# Nanobody design review: barrier-to-autointegration factor

The target was barrier-to-autointegration factor from Bdelloidea.

Target sequence: MSSTTSQKFRDFTSEPLKDKQLNEVPGLGPKLASNLEQSGITKAYELLGIYLTLLKNKEYFELWIRDNAGANRHQAKQCADSIDAFCSQFL

Starting nanobody, numbered sequentially along the chain: QVQLQESGGGLVQPGGSLRLSCIASGRTSDIANMGWFRQVPGKERTFVSGISLRSGFTYYVNSVKGRFTISRDRAKNTVYLQMNSLKPEDTAVYYCAALDLETVELYWGQGTQVTVSS

Modelled complex:
């Protein structure tokens, strides 16, 4: 399980994902969320859908979010860790 | 409960084009994503392209970017893969997949063969 102590990370992984907005995903700040929203992606579960369709390939998801949201390496890893932790905990 | 049927595969020369179709039927109300994967005998299935059905957002593996286009027809519950500039390394069985967010599972079609050869 992740060793992070971030409160945002703990909140994200402990609640049902279905109601969460993009800005509740650790590593996805307002600017990155805005970039994704311009593409029509508005909910955290849409990121989950992409991750699952990529067969939980964390590295490719990191590249995807860097390319599509303009995330740096740290932000992309944080986002991928958050989605992966949700999968490990609830799926 | 979702059922997927692919069509449109075949034999084509390098540089040619094919259009694959995937019709979804049965329990489709919770399908969030659909996509295409491909498999060469003896290897695992690999991702090719996906589409988020709510937003229409599309995504691709780098090796097909610019050559393949995924699209959807919501009225027909159908997803397409337009494959242009085909190369011998694109030869594979292509599978349609659908992600059901209620069960959190990917469901698969039976596959359609694409062969790119001189």
């Amino acid at each position: 399980m992740s060793s992070t102590t971030s409160q945002k990370f703990r909140d994200f992984t402990s609640e049902p994902l279905k109601d969460k907005q993009l800005n509740e995903v650790p590593g996805l700040g307002p600017k990155l969320a805005s970039n994704l929203e311009q593409s029509g992606i508005t909910k955290a579960y849409e990121l989950l859908g992409i991750y699952l369709t990529l067969l939980k390939n964390k590295e490719y998801f990191e590249l995807w979010i860097r390319d599509n949201a303009g995330a740096n390496r740290h932000q992309a890893k944080q986002c991928a860790d958050s989605i992966d932790a949700f999968c490990s905990q609830f799926l | 409960q979702v059922q997927l049927q692919e069509s449109g595969g075949g034999l084509v020369q390098p540089g040619g084009s094919l259009r694959l179709s995937c019709i979804a039927s049965g329990r489709t109300s919770d399908i969030a994503n659909m996509g295409w994967f491909r498999q060469v005998p003896g290897k695992e299935r690999t991702f090719v392209s996906g589409i988020s059905l709510r937003s229409g957002f599309t995504y691709y593996v780098n090796s097909v970017k610019g050559r393949f286009t995924i699209s959807r027809d919501r009225a027909k519950n159908t997803v397409y893969l337009q494959m242009n500039s085909l190369k011998p390394e694109d030869t594979a069985v292509y599978y349609c997949a659908a992600l059901d967010l209620e069960t959190v599972e990917l469901y698969w079609g039976q596959g359609t063969q694409v062969t790119v050869s001189s």

All structures and outcomes described here were predicted by a model, and none was measured in an experiment.

## 1. Val104Trp

The binder's Val104, in CDR3, touched only the target's Leu91. With tryptophan there, predicted affinity rose sharply, and this variant became the parent sequence. Trp104 kept the Leu91 contact and also reached the target's Tyr45, Leu48 and Leu52. Its broad ring probably covered a hydrophobic patch that valine was too small to span.

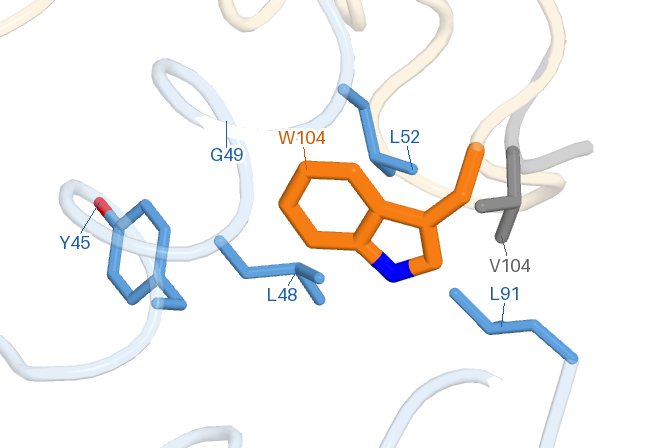
Val104Trp beside target Tyr45, Leu48, Leu52 and Leu91, with the old side chain gray, the new one orange and target residues blue. Only one of the repeated predictions is pictured each time, with dashes for its possible hydrogen bonds; the description keeps to bonds found in a majority of the models.

## 2. Tyr59Ser

In CDR2, Tyr59 lay against the target's Ile50, Thr53 and Leu54. The serine variant ranked far worse than the parent sequence. It could not be placed reliably on the target, so its contacts were unknown, but losing a large ring from this mostly nonpolar surface was a plausible cause.

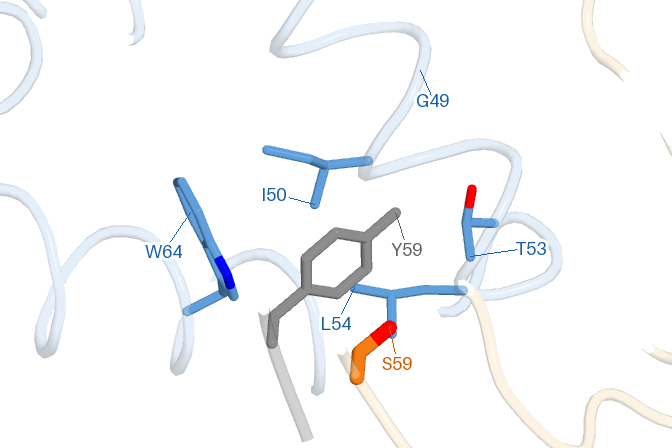
Tyr59Ser with target Ile50, Thr53, Leu54 and Trp64.

## 3. Asn33Ser

Asn33 of CDR1 rested against the target's Gly49. Shortening it to serine brought a predicted loss. Ser33 formed a hydrogen bond to target Thr53 but no longer touched Gly49, which suggested that the bond did not make up for the poorer fit against the helix.

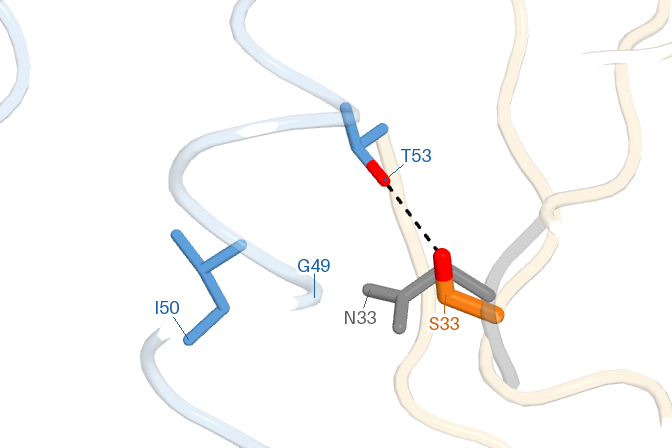
Asn33Ser with target Gly49, Ile50 and Thr53.

## 4. Asn33His/Arg54Tyr

This variant replaced Asn33, next to target Gly49, and CDR2's Arg54, which made a salt bridge with target Glu46 and hydrogen bonds to Thr42 and the Gly40 backbone. It was a poorer predicted binder. His33 hydrogen-bonded to Glu46 and touched Gly49 and Ile50. Tyr54 met the target's Tyr45, while the binder's Leu101 and Trp104 both lost contact with that ring. Disturbed packing around Tyr45 may have been the cost, though neither edit was tested alone.

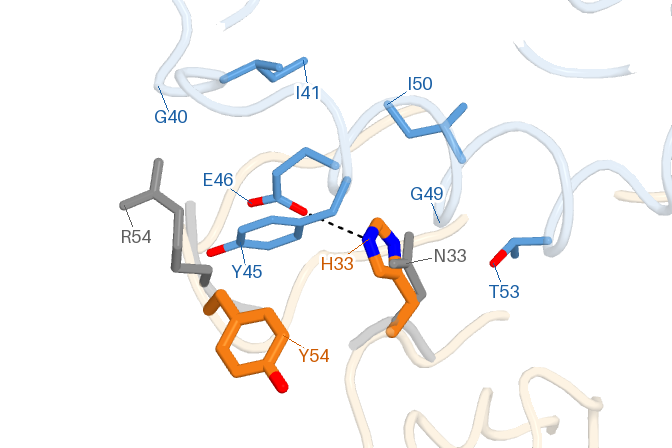
Asn33His/Arg54Tyr with target Gly40, Tyr45, Glu46, Gly49 and Ile50.

## 5. Trp104Glu

Glutamate replaced the tryptophan that covered target Tyr45, Leu48, Leu52 and Leu91. Predicted affinity fell steeply, and no dependable binding arrangement emerged. A carboxylate is costly to bury among leucines, and the edit also removed the ring that had presumably anchored CDR3.

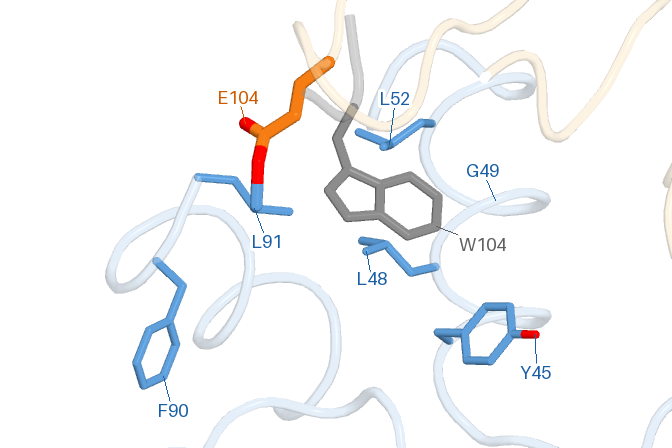
Trp104Glu with target Tyr45, Leu48, Leu52 and Leu91.

## 6. Asn33Asp/Trp104Leu

Here Asn33, beside target Gly49, became acidic, and leucine took the place of Trp104 on the Tyr45 patch. The pair ranked far worse. Asp33 still touched Gly49, whereas Leu104 held the target's Leu52 and Leu91 but fell short of Tyr45 and Leu48. That fitted a need for size as well as hydrophobicity at 104, although the new charge at 33 could also have contributed.

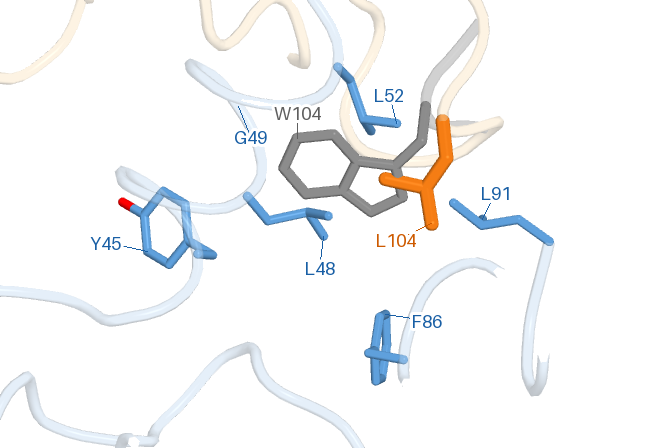
Trp104Leu with target Tyr45, Leu48, Leu52 and Leu91.

## 7. Arg54Leu

Leucine removed Arg54's salt bridge to target Glu46 and its hydrogen bonds to Gly40 and Thr42. Predicted affinity was essentially unchanged, and the parent sequence was kept. Leu54 leaned against the target's Tyr45 and Glu46. The arginine's polar network apparently added little net benefit, perhaps because water could satisfy those groups about as well.

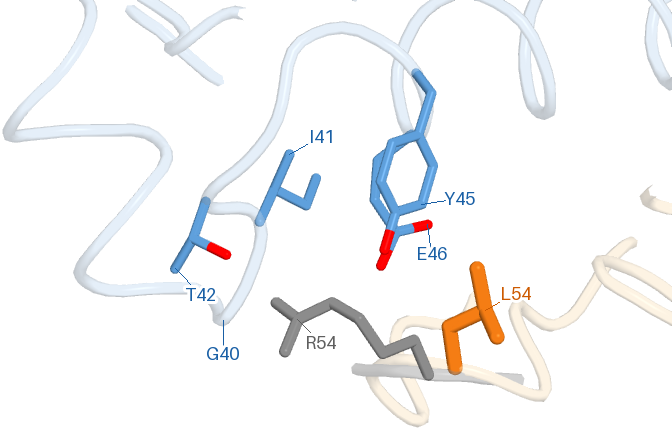
Arg54Leu with target Gly40, Thr42, Tyr45 and Glu46.

## 8. Arg54Lys/Leu99Tyr

Arg54, paired with target Glu46, was edited together with CDR3's Leu99, which contacted target Gly49 and Leu52. The result was a large predicted loss. Lys54 touched Tyr45 and Glu46 without a salt bridge, and Tyr99 kept leucine's partners. Trp104 exchanged target Leu52 for Leu17, and a backbone hydrogen bond from binder Tyr60 to target Tyr60 disappeared. Since position 54 had tolerated leucine, crowding by Tyr99 was the likelier, though unproven, explanation.

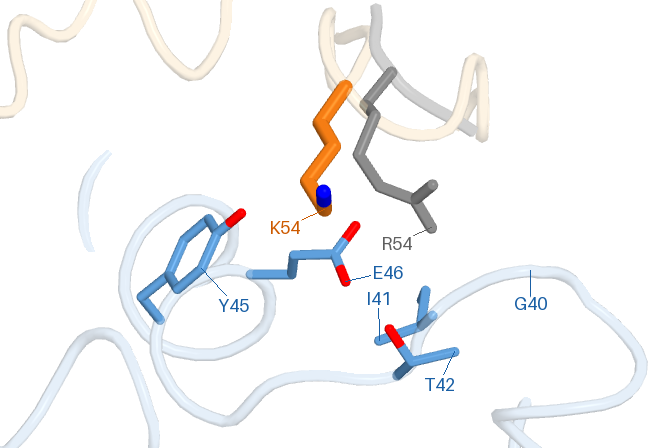
Arg54Lys with target Gly40, Thr42, Tyr45 and Glu46.

## 9. Ala32Met

Ala32 in CDR1 had no consistent contact with the target. The methionine variant was predicted to bind more tightly and became the parent sequence, retaining Trp104. Met32 reached target Tyr45 and Gly49, probably filling space that alanine had left empty. Binder Asn33 shifted from packing against Gly49 to hydrogen bonding with its backbone and with Thr53, and framework Lys65 gained a salt bridge to target Asp67.

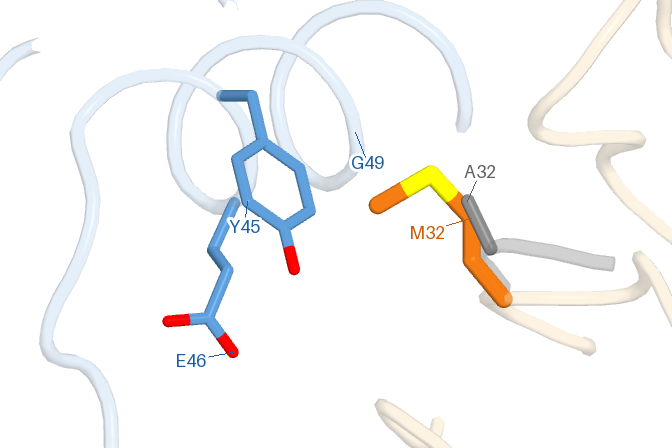
Ala32Met with target Tyr45, Glu46 and Gly49.

## 10. Asn33Arg/Ser55Phe

Asn33 now hydrogen-bonded to target Thr53 and the Gly49 backbone, while Ser55 in CDR2 sat against target Gly40. Enlarging both gave a much poorer predicted binder. The model found no convincing placement for it. Both original residues lay close to target glycines, so lack of room was a reasonable guess, but the edits could not be separated.

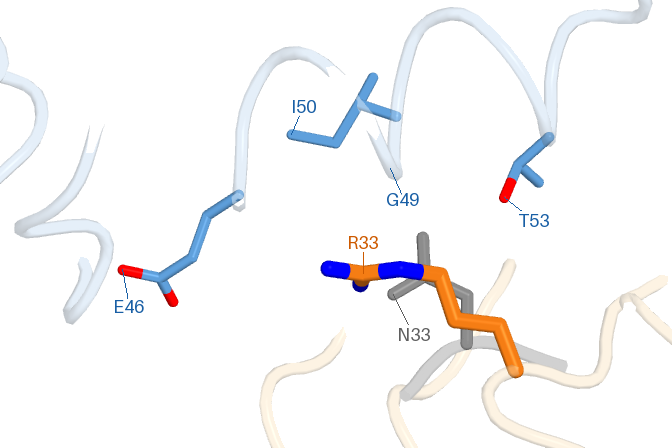
Asn33Arg with target Glu46, Gly49, Ile50 and Thr53.

## 11. Arg54Gly

In the current parent sequence, Arg54 made a hydrogen bond to target Tyr45. Removing the side chain left the ranking about level, and the edit was not carried forward. Gly54 had no lasting target contact. Together with the leucine result, this suggested that the interface depended little on the arginine.

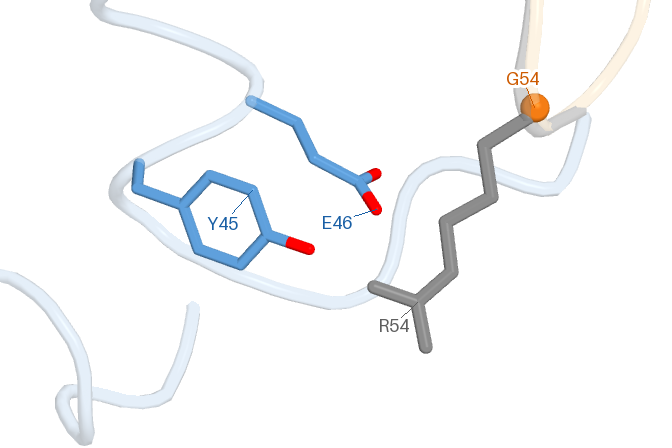
Arg54Gly with target Tyr45 and Glu46.

## 12. Ser55Lys/Tyr59Arg

Basic residues replaced Ser55, beside target Gly40, and Tyr59, which now touched target Ile50, Thr53, Leu54 and Trp64. Predicted affinity fell substantially. Lys55 nevertheless made a salt bridge with Glu46 and hydrogen bonds to Thr42 and the Gly40 backbone. Arg59 kept Ile50 and Trp64 and hydrogen-bonded to Thr53, but lost Leu54. Binder Asn33 also lost its bond to Thr53, and Phe57 its contact with Trp64. The added polar interactions probably could not repay the disrupted aromatic packing.

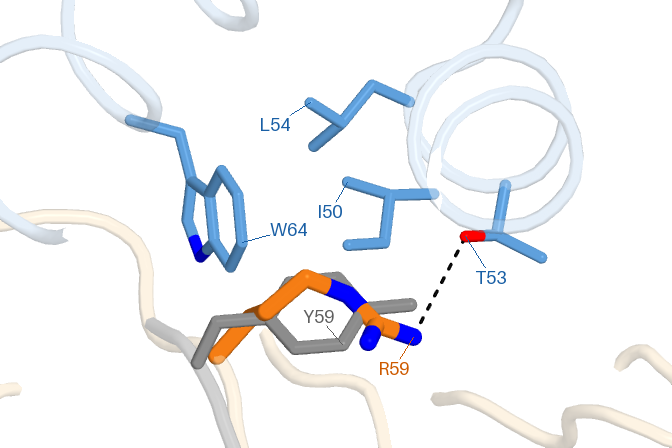
Tyr59Arg with target Ile50, Thr53, Leu54 and Trp64.

## 13. Ser55Thr/Trp104Val

This variant added a methyl group to Ser55, next to target Gly40, and returned Trp104, on the Tyr45 patch, to valine. It ranked worse. Thr55 touched both Gly40 and Glu46, but Val104 again reached only target Leu91. Given the first variant, the missing tryptophan was the probable cause, and threonine's own effect remained unknown.

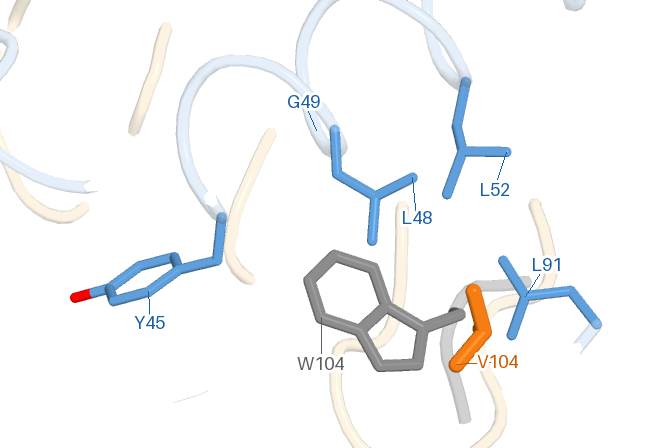
Trp104Val with target Tyr45, Leu48, Leu52 and Leu91.

## 14. Leu101Phe/Leu106Asn

In CDR3, Leu101 contacted target Tyr45, and Leu106 only grazed target Leu52 and Leu55. With both replaced, the design was predicted to bind far more weakly. Phe101 made no stable contact, and Asn106 hydrogen-bonded to the Leu52 backbone. Farther away, binder Phe37 and Tyr59 lost target Thr53, and Tyr59 also lost Leu54. The nanobody may have shifted on the helix, though which edit was responsible was unclear.

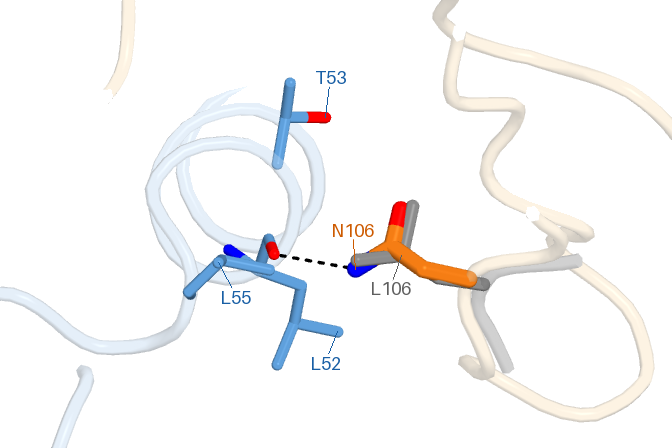
Leu106Asn with target Leu52, Thr53 and Leu55.

## 15. Phe57Pro/Leu101Ser

Phe57 in CDR2 touched the target's Ser39, Ile41, Trp64 and Asn68, and Leu101 touched its Tyr45. Replacing both produced a predicted gain, and the pair entered the parent sequence. Pro57 retained only Ile41, and Ser101 had no regular target partner, so the edited residues' contacts did not explain the result. Binder Ser55 did gain an Ile41 contact and a hydrogen bond to Glu46, and Asn33 packed against Gly49 again. Proline may have favorably reshaped CDR2, but neither edit could be credited individually.

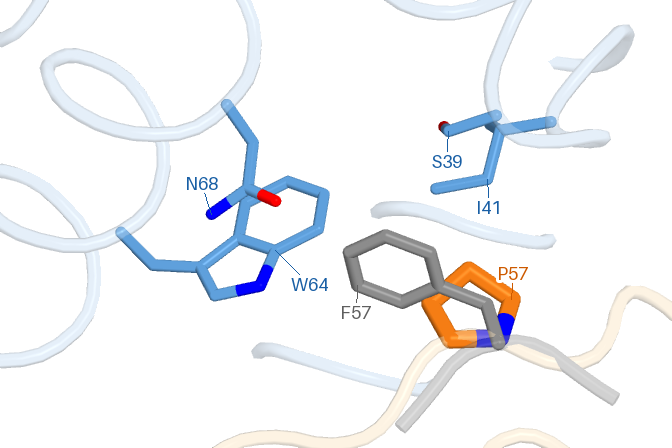
Phe57Pro with target Ser39, Ile41, Trp64 and Asn68.

## 16. Ser55Asp/Tyr59Gly

Ser55 now contacted target Ile41 and hydrogen-bonded to Glu46, while Tyr59 lay against target Ile50, Thr53 and Trp64. The double edit ranked far worse. Asp55 merely brushed Ser39, Gly59 had no persistent contact, and framework Phe37 and Phe47 both lost target Thr53. Removing the tyrosine ring probably hurt, as in the serine variant, and Glu46 may also have repelled the aspartate.

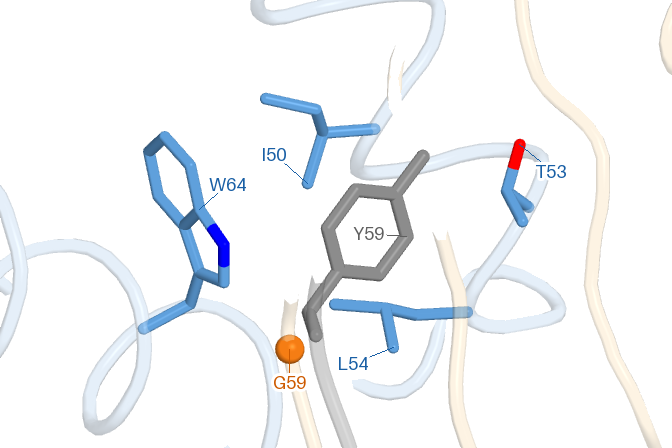
Tyr59Gly with target Ile50, Thr53, Leu54 and Trp64.

## 17. Leu106Tyr

Tyrosine replaced Leu106, which had only marginal contact with target Leu52 and Leu55. A large predicted loss followed. Yet Tyr106 touched Leu52, Thr53 and Leu55 and hydrogen-bonded to the backbones of Leu52 and Thr53, while binder Phe47 lost target Tyr60. These contacts did not readily account for so large a fall. Leucine may have supported the shape of CDR3 in a way that neither tyrosine nor asparagine could.

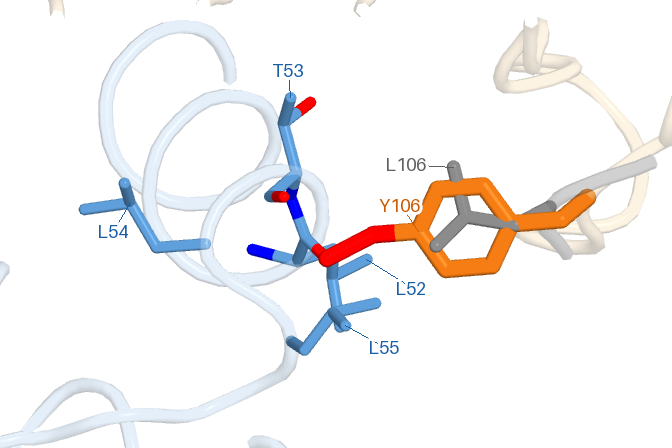
Leu106Tyr with target Leu52, Thr53, Leu54 and Leu55.

## 18. Gly50Leu

Gly50, at the start of CDR2, made only glancing contact with target Thr53. The leucine variant was a poorer predicted binder. Leu50 met the target's Ile50, Thr53 and Leu54, but binder Phe37 and Phe47 both lost Thr53. The added side chain probably wedged itself into space the helix needed to settle against the framework.

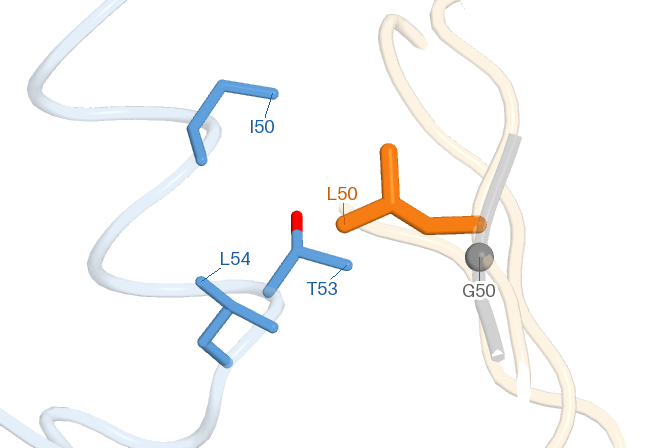
Gly50Leu with target Ile50, Thr53 and Leu54.

## The final design and what the target favored

The best design was variant 15, carrying Ala32Met/Phe57Pro/Leu101Ser/Val104Trp. It ranked far better than the starting nanobody, and its interface was predicted with confidence.

Final sequence: QVQLQESGGGLVQPGGSLRLSCIASGRTSDIMNMGWFRQVPGKERTFVSGISLRSGPTYYVNSVKGRFTISRDRAKNTVYLQMNSLKPEDTAVYYCAALDSETWELYWGQGTQVTVSS

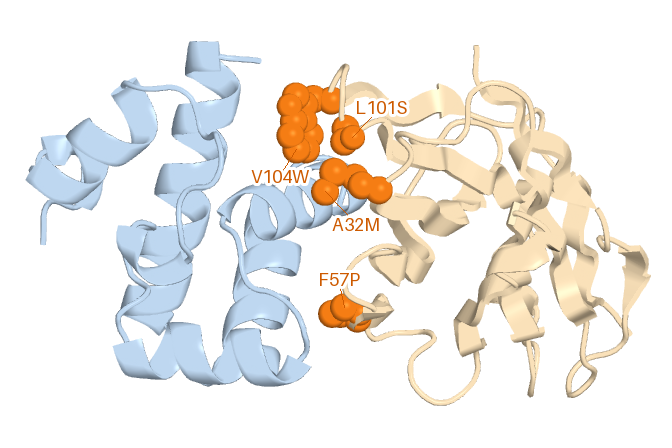
The whole final complex, with the target pale blue, the binder pale orange and side chains that differ from the start as orange spheres.

The predictions favored close, mostly nonpolar coverage of the target helix from Tyr45 to Leu54. Binder position 104 did best with tryptophan, a ring large enough to span target Tyr45, Leu48, Leu52 and Leu91. Position 59 favored its tyrosine, against target Ile50, Thr53 and Trp64. Methionine at 32 added flexible packing over target Tyr45, Glu46 and Gly49. Binder Leu99 covered target Gly49 and Leu52, while framework Phe37, Phe47 and Trp108, never edited, together contacted target Thr53, Leu54, Leu55 and Tyr60.

Around that core, the predictions preferred compact binder residues: Asn33 bonding to target Thr53, Ser55 bonding to target Glu46, and Gly50 leaving room. Every variant that changed one of these, or Leu106, ranked worse, although several carried a second edit. Pro57 and Ser101 were supported only as a pair, and position 54 tolerated leucine or glycine.

The changes to avoid, on these predictions, were smaller or charged residues at binder positions 59 and 104, and extra bulk at 50 or 106. New hydrogen bonds and salt bridges were no assurance of a predicted gain, especially when existing packing was lost alongside them.